# Fitting a minibinder to a fungal glutathione transferase

The surface this binder covers on a fungal glutathione transferase is a patchwork of loops and helices, with exposed aromatic rings, a glycine-rich stretch and scattered charges. The binder, an 81-residue miniprotein, meets it mainly through its second and fourth helices and its C-terminal tip.

Target sequence: MPFATKRTTTKTTTRTAADGTVTTTIETTTASTPKPFDITLYLAGTPNGKKASIALEELSQAYGITYNVRSIDFSKVEQKEEWFLKINPNGRIPAIVDHARGDFAVFESGAILLYLAEHYDPEGVLLSKDADERSTAVQWVMWQMGGLGPMQGQAGHFNGAAEKIPYAINRYTDETKRLYSVMERAFSDGREYLAGNKYSIADISSFTWTAYHQFSLGKDFTLEEYPLVNKWLHKIAQRNAVVAGMNVPTKITLLENDFKA

Starting binder: MTREELEKEIEEIIEKEENNEKLTKDEEYFLFLYEMIAMMIKSKEGLKEALAEYYEIAEETGRPVAEVMYEKLLEYFFELE

All structures and changes in binding here come from computation, not measurement. Each mutant carries one or two swaps in the binder and is compared with the reference, the best design so far.

## Helix 2 and the end of helix 4

The first mutant is E28R/E79L. The binder's E28, on helix 2, only grazes target L254, while E79, on helix 4, brushes target Q79, K80, G91 and R92. The pair is predicted to be neutral, and the reference stays. R28 forms a salt bridge with target D258 and hydrogen bonds to the backbone of L254 and L255, while L79 remains peripheral. The added contacts bring no evident net gain.

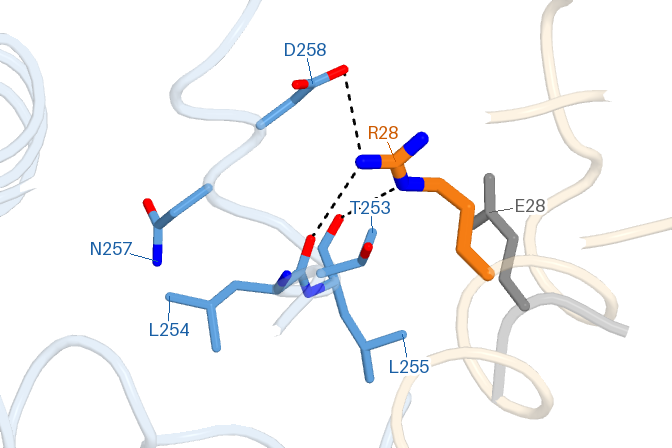
E28R beside target L254, L255 and D258, with the old side chain gray, the new one orange and target residues blue. Each close-up shows one of several predicted models, with close polar atoms joined by dashes; some don't hold up in repeat predictions, and the text doesn't count them.

R63Y/F77N changes a loop arginine that skims target A162 and a helix 4 phenylalanine nestled against target T46, P47, Y212 and F215. Computed binding drops sharply, and the binder cannot be placed reliably. Trading a well-packed ring for a small polar amide is the likelier cause, though neither swap is tested alone.

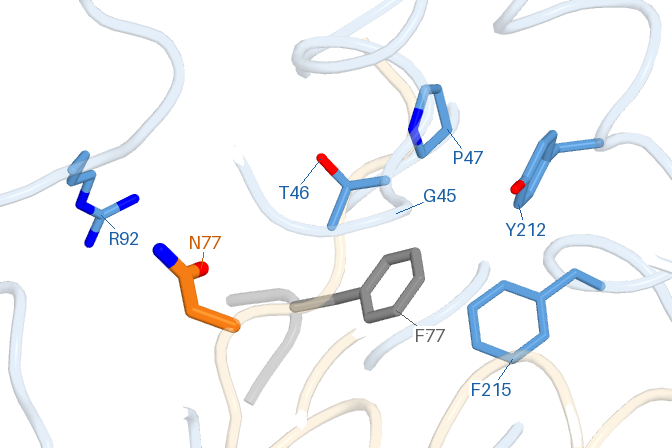
F77N laid onto the earlier design's pose, among target T46, P47, Y212 and F215.

Y29F removes the hydroxyl from a helix 2 ring that rests against target K219. This mutant ranks higher and becomes the reference. F29 keeps the same partner, so the ring appears sufficient there, but the contacts do not explain the gain.

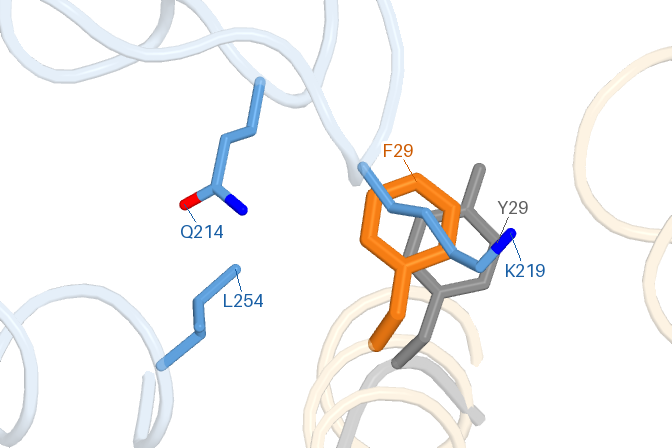
Y29F with target Q214, K219 and L254.

E71L/L80Q alters helix 4. The binder's E71 touches target G160 and hydrogen-bonds to the backbone of A162. Its L80 sits among target A44, F74, Q79 and I93, pairing backbones with I93. The combination is predicted to be strongly deleterious, and no dependable binding geometry emerges. A polar amide may suit the largely greasy site of L80 poorly, but either swap could be responsible.

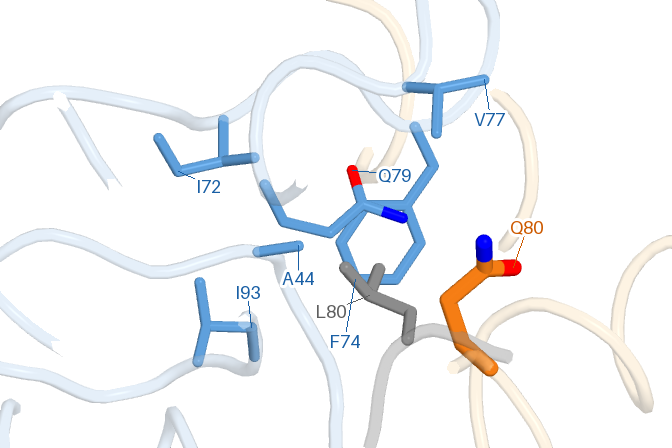
L80Q among target A44, F74, Q79 and I93.

## Helix 1 and the middle of helix 4

E17L replaces a helix 1 glutamate that leans on target T253. Computed binding goes down. L17 finds no lasting partner, and although the binder's I10 and I13 pick up target L254, its L31 loses T253 and its F32 loses I252 and L254. The swap seems to rearrange this edge at the expense of helix 2.

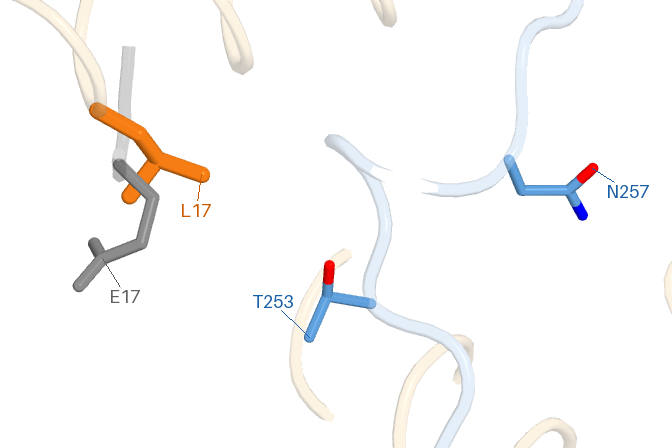
E17L with target T253 and N257.

In I41V/L74M, the original loop isoleucine touches target S75, and the helix 4 leucine lies against target G156 and F215. The swaps are predicted to be harmless but no improvement, so neither is kept. V41 retains S75, and M74 extends to target H157 and G160. Binder E71 loses its hydrogen bond to target A162.

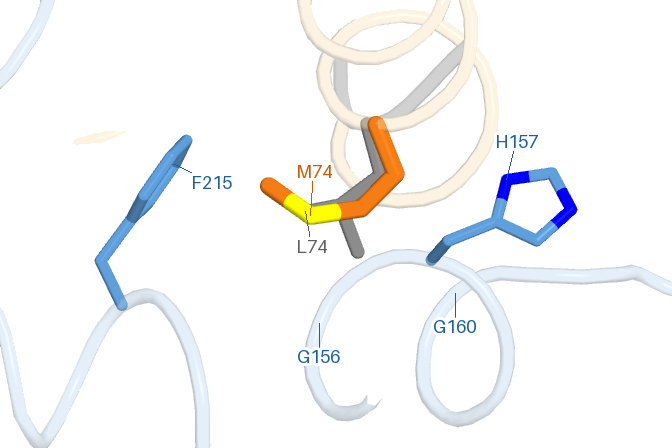
L74M against target G156, H157, G160 and F215.

## The C-terminal tip

E71Q/E81K changes the glutamate beside target G160 and A162 along with the binder's last residue. E81 hydrogen-bonds to target T46 and the backbone of N48, touches W209, and bonds to R92 through its own backbone. The mutant ranks far lower. Q71 only brushes its former partners, K81 retains just a glancing contact with target K80, and binder L80 loses its backbone bond to target I93. Reversing the terminal charge probably dislodges the tip, though E71Q may contribute.

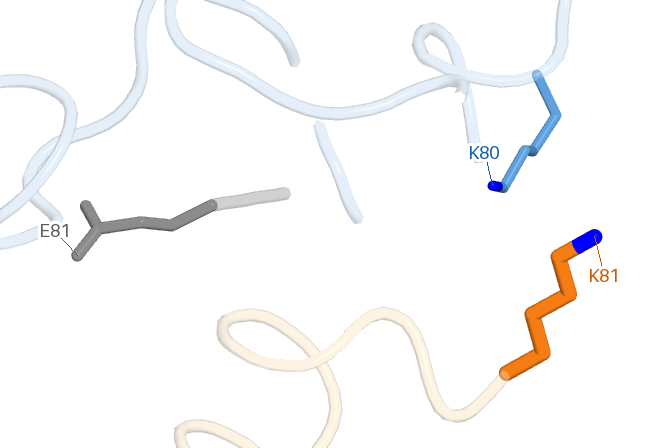
E81K near target K80, with the old binder laid onto the new pose.

E81W alone puts a bulky aromatic where the glutamate meets target T46, N48, R92 and W209. It is predicted to be harmful. W81 lies against target R92, G149, P150, G153 and W209, and its backbone bonds to N48, but the bond to T46 is gone. Broader packing apparently cannot replace a carboxylate accepting hydrogen bonds from this loop.

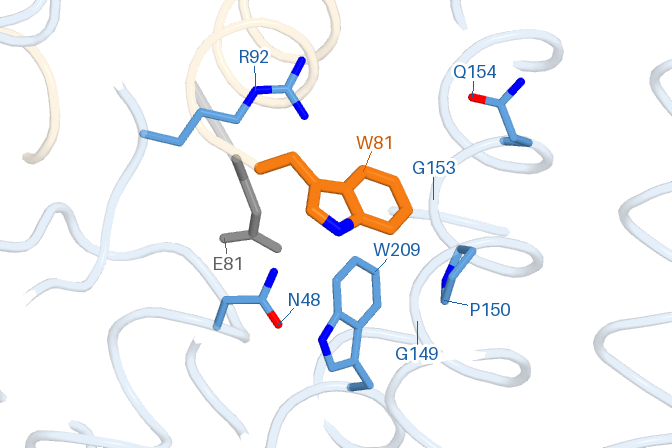
E81W among target N48, R92, P150 and W209.

## Both ends of helix 2, and the rim of helix 4

M39K puts a charge on a helix 2 position tucked against target G45, P249, T250 and I252. Computed binding falls steeply. K39 keeps only T250, and binder E35 loses its bond to the backbone of target T253. The site may enclose a charge poorly, especially a positive one with target K50 and K251 nearby.

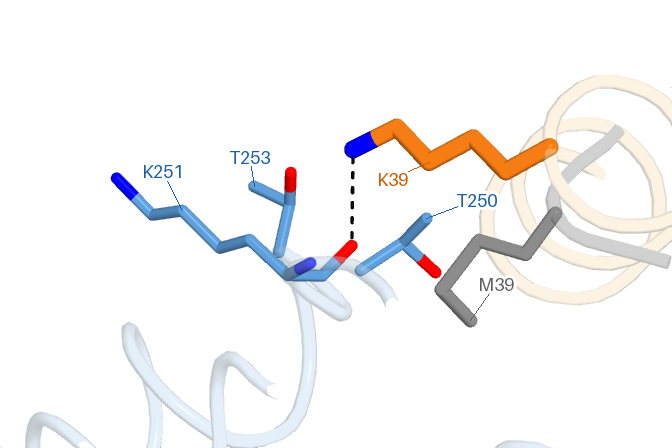
M39K near target T250, K251 and T253, with the old binder laid onto the new pose.

At the other end of that helix, K25Y replaces a lysine that forms a salt bridge with target D220. The swap is predicted to be very harmful. Y25 hydrogen-bonds to target Q214 and the backbone of K219, and rests against K219. These contacts seem a poor substitute for the charge pair.

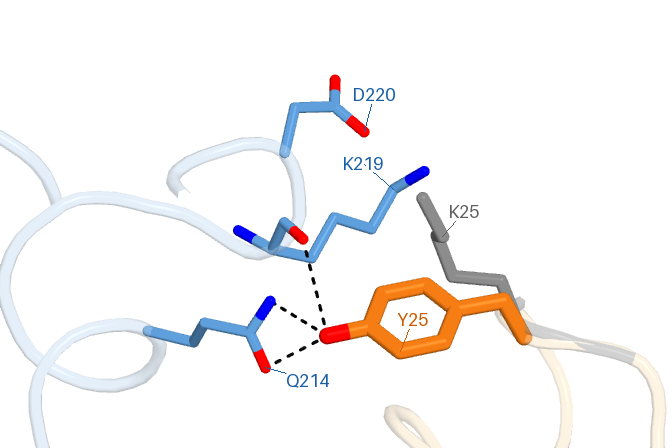
K25Y with target Q214, K219 and D220.

E79K reverses a helix 4 charge that, in the current reference, touches target F74. This mutant ranks much lower. K79 holds no stable contact, and binder M40 loses its backbone bond to target F74. Leucine is tolerated here alongside E28R, so the trouble may be the new positive charge near target K80 and R92 more than the missing glutamate.

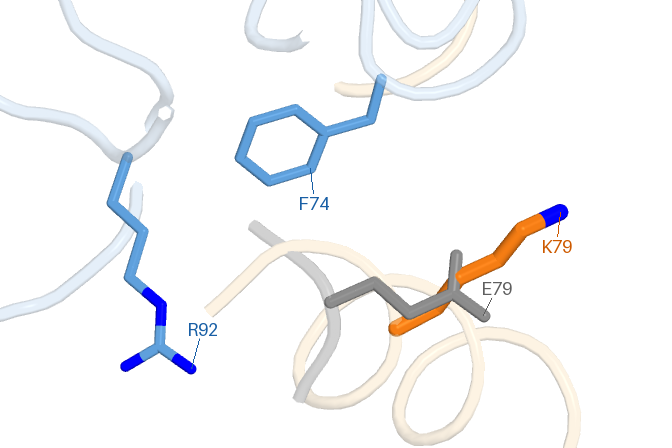
E79K with target F74 and R92.

## Helix 4 and the target's aromatic rings

L74W enlarges the binder leucine that meets target G156 and F215. Computed binding goes up, and W74 joins F29 in the reference. The indole spreads over target G153, G156, H157, F215 and S216 and hydrogen-bonds to the backbone of F215. Glycines leave a helix's backbone exposed, which plausibly suits a broad, flat ring. Methionine offers neither that shape nor a side-chain hydrogen bond donor.

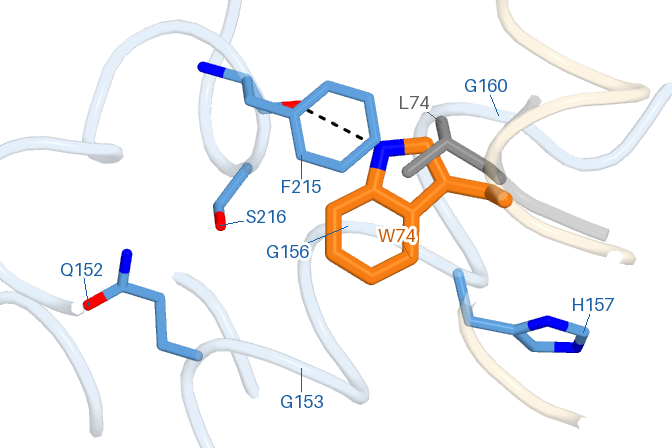
L74W against target G153, G156, H157, F215 and S216.

Y76A trims a binder tyrosine lying against target F74 to a methyl group. The result is predicted to be neutral, and the tyrosine stays. A76 still reaches F74, suggesting that the binder's ring adds little here.

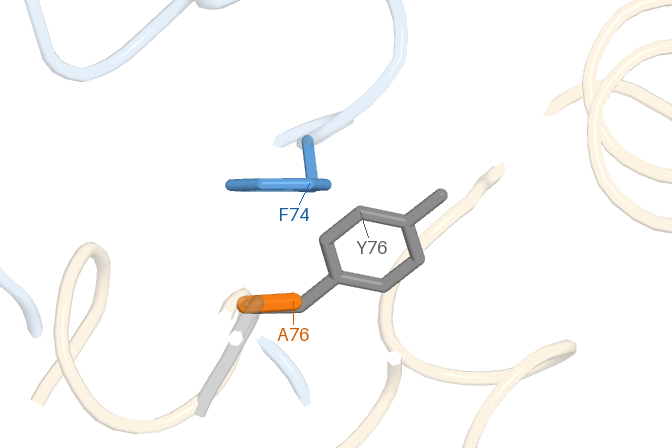
Y76A beside target F74.

L73T exchanges a binder leucine touching target F215 for a smaller, more polar residue. Computed binding is essentially unchanged, so the reference keeps its leucine. T73 maintains the contact, which apparently does not require a large hydrophobic side chain.

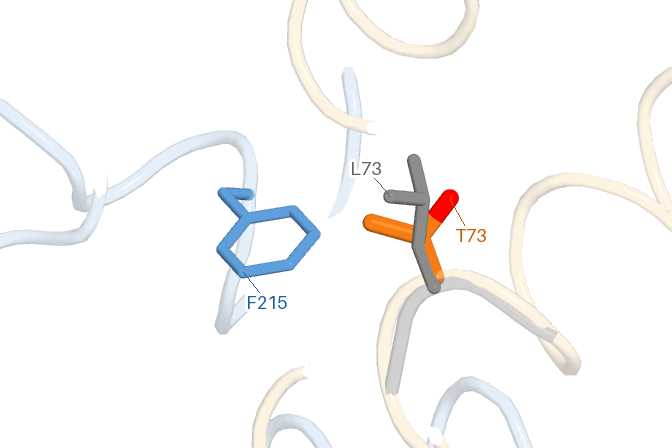
L73T beside target F215.

## Where the helix ends meet the target's loops

M39Q/L80A changes the methionine against target G45, P249, T250 and I252, and the leucine against target F74, Q79 and I93. The pair is predicted to be beneficial, and both swaps are kept. Q39 still touches target G45 and P249, adds hydrogen bonds to K50 and the backbone of T250, and pairs backbones with G45. A80 gives up target Q79 but preserves F74 and the backbone bond to I93. A neutral amide may satisfy polar groups that lysine does not, while alanine may be enough to hold the tip. Neither swap can be credited alone.

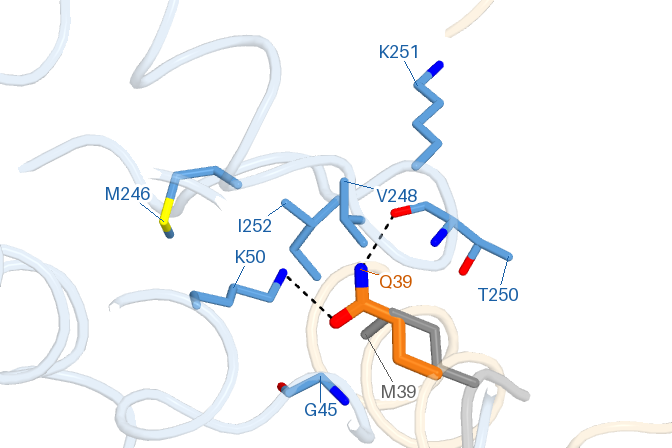
M39Q among target G45, K50, T250 and I252.

## The whole interface

The best design carries Y29F/M39Q/L74W/L80A. It ranks far higher than the start, and its interface is predicted with confidence.

Final binder: MTREELEKEIEEIIEKEENNEKLTKDEEFFLFLYEMIAQMIKSKEGLKEALAEYYEIAEETGRPVAEVMYEKLWEYFFEAE

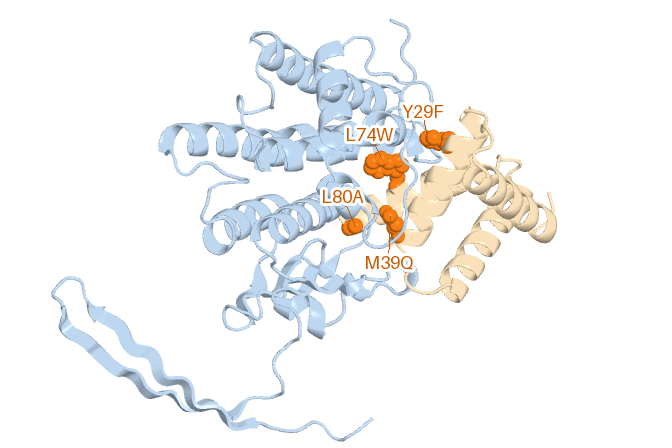
The final complex, with the target pale blue, the binder pale orange and side chains that differ from the start as orange spheres.

The predictions favor an aromatic core on the binder's helix 4: tryptophan at 74 over the target's glycine-rich helix and, probably, phenylalanine at 77 against target T46, P47 and F215. Around that core, they favor glutamate at binder position 81 for target T46 and N48, lysine at 25 near target D220, glutamate over leucine at 17, and phenylalanine over tyrosine at 29. Glutamine at 39 and alanine at 80 are favored as a pair, while positions 73 and 76 each tolerate a smaller side chain.

They argue against lysine at binder positions 39 and 79, and probably 81, and against exchanging the charged residues at 25 and 81 for aromatic rings, even when those rings find new contacts.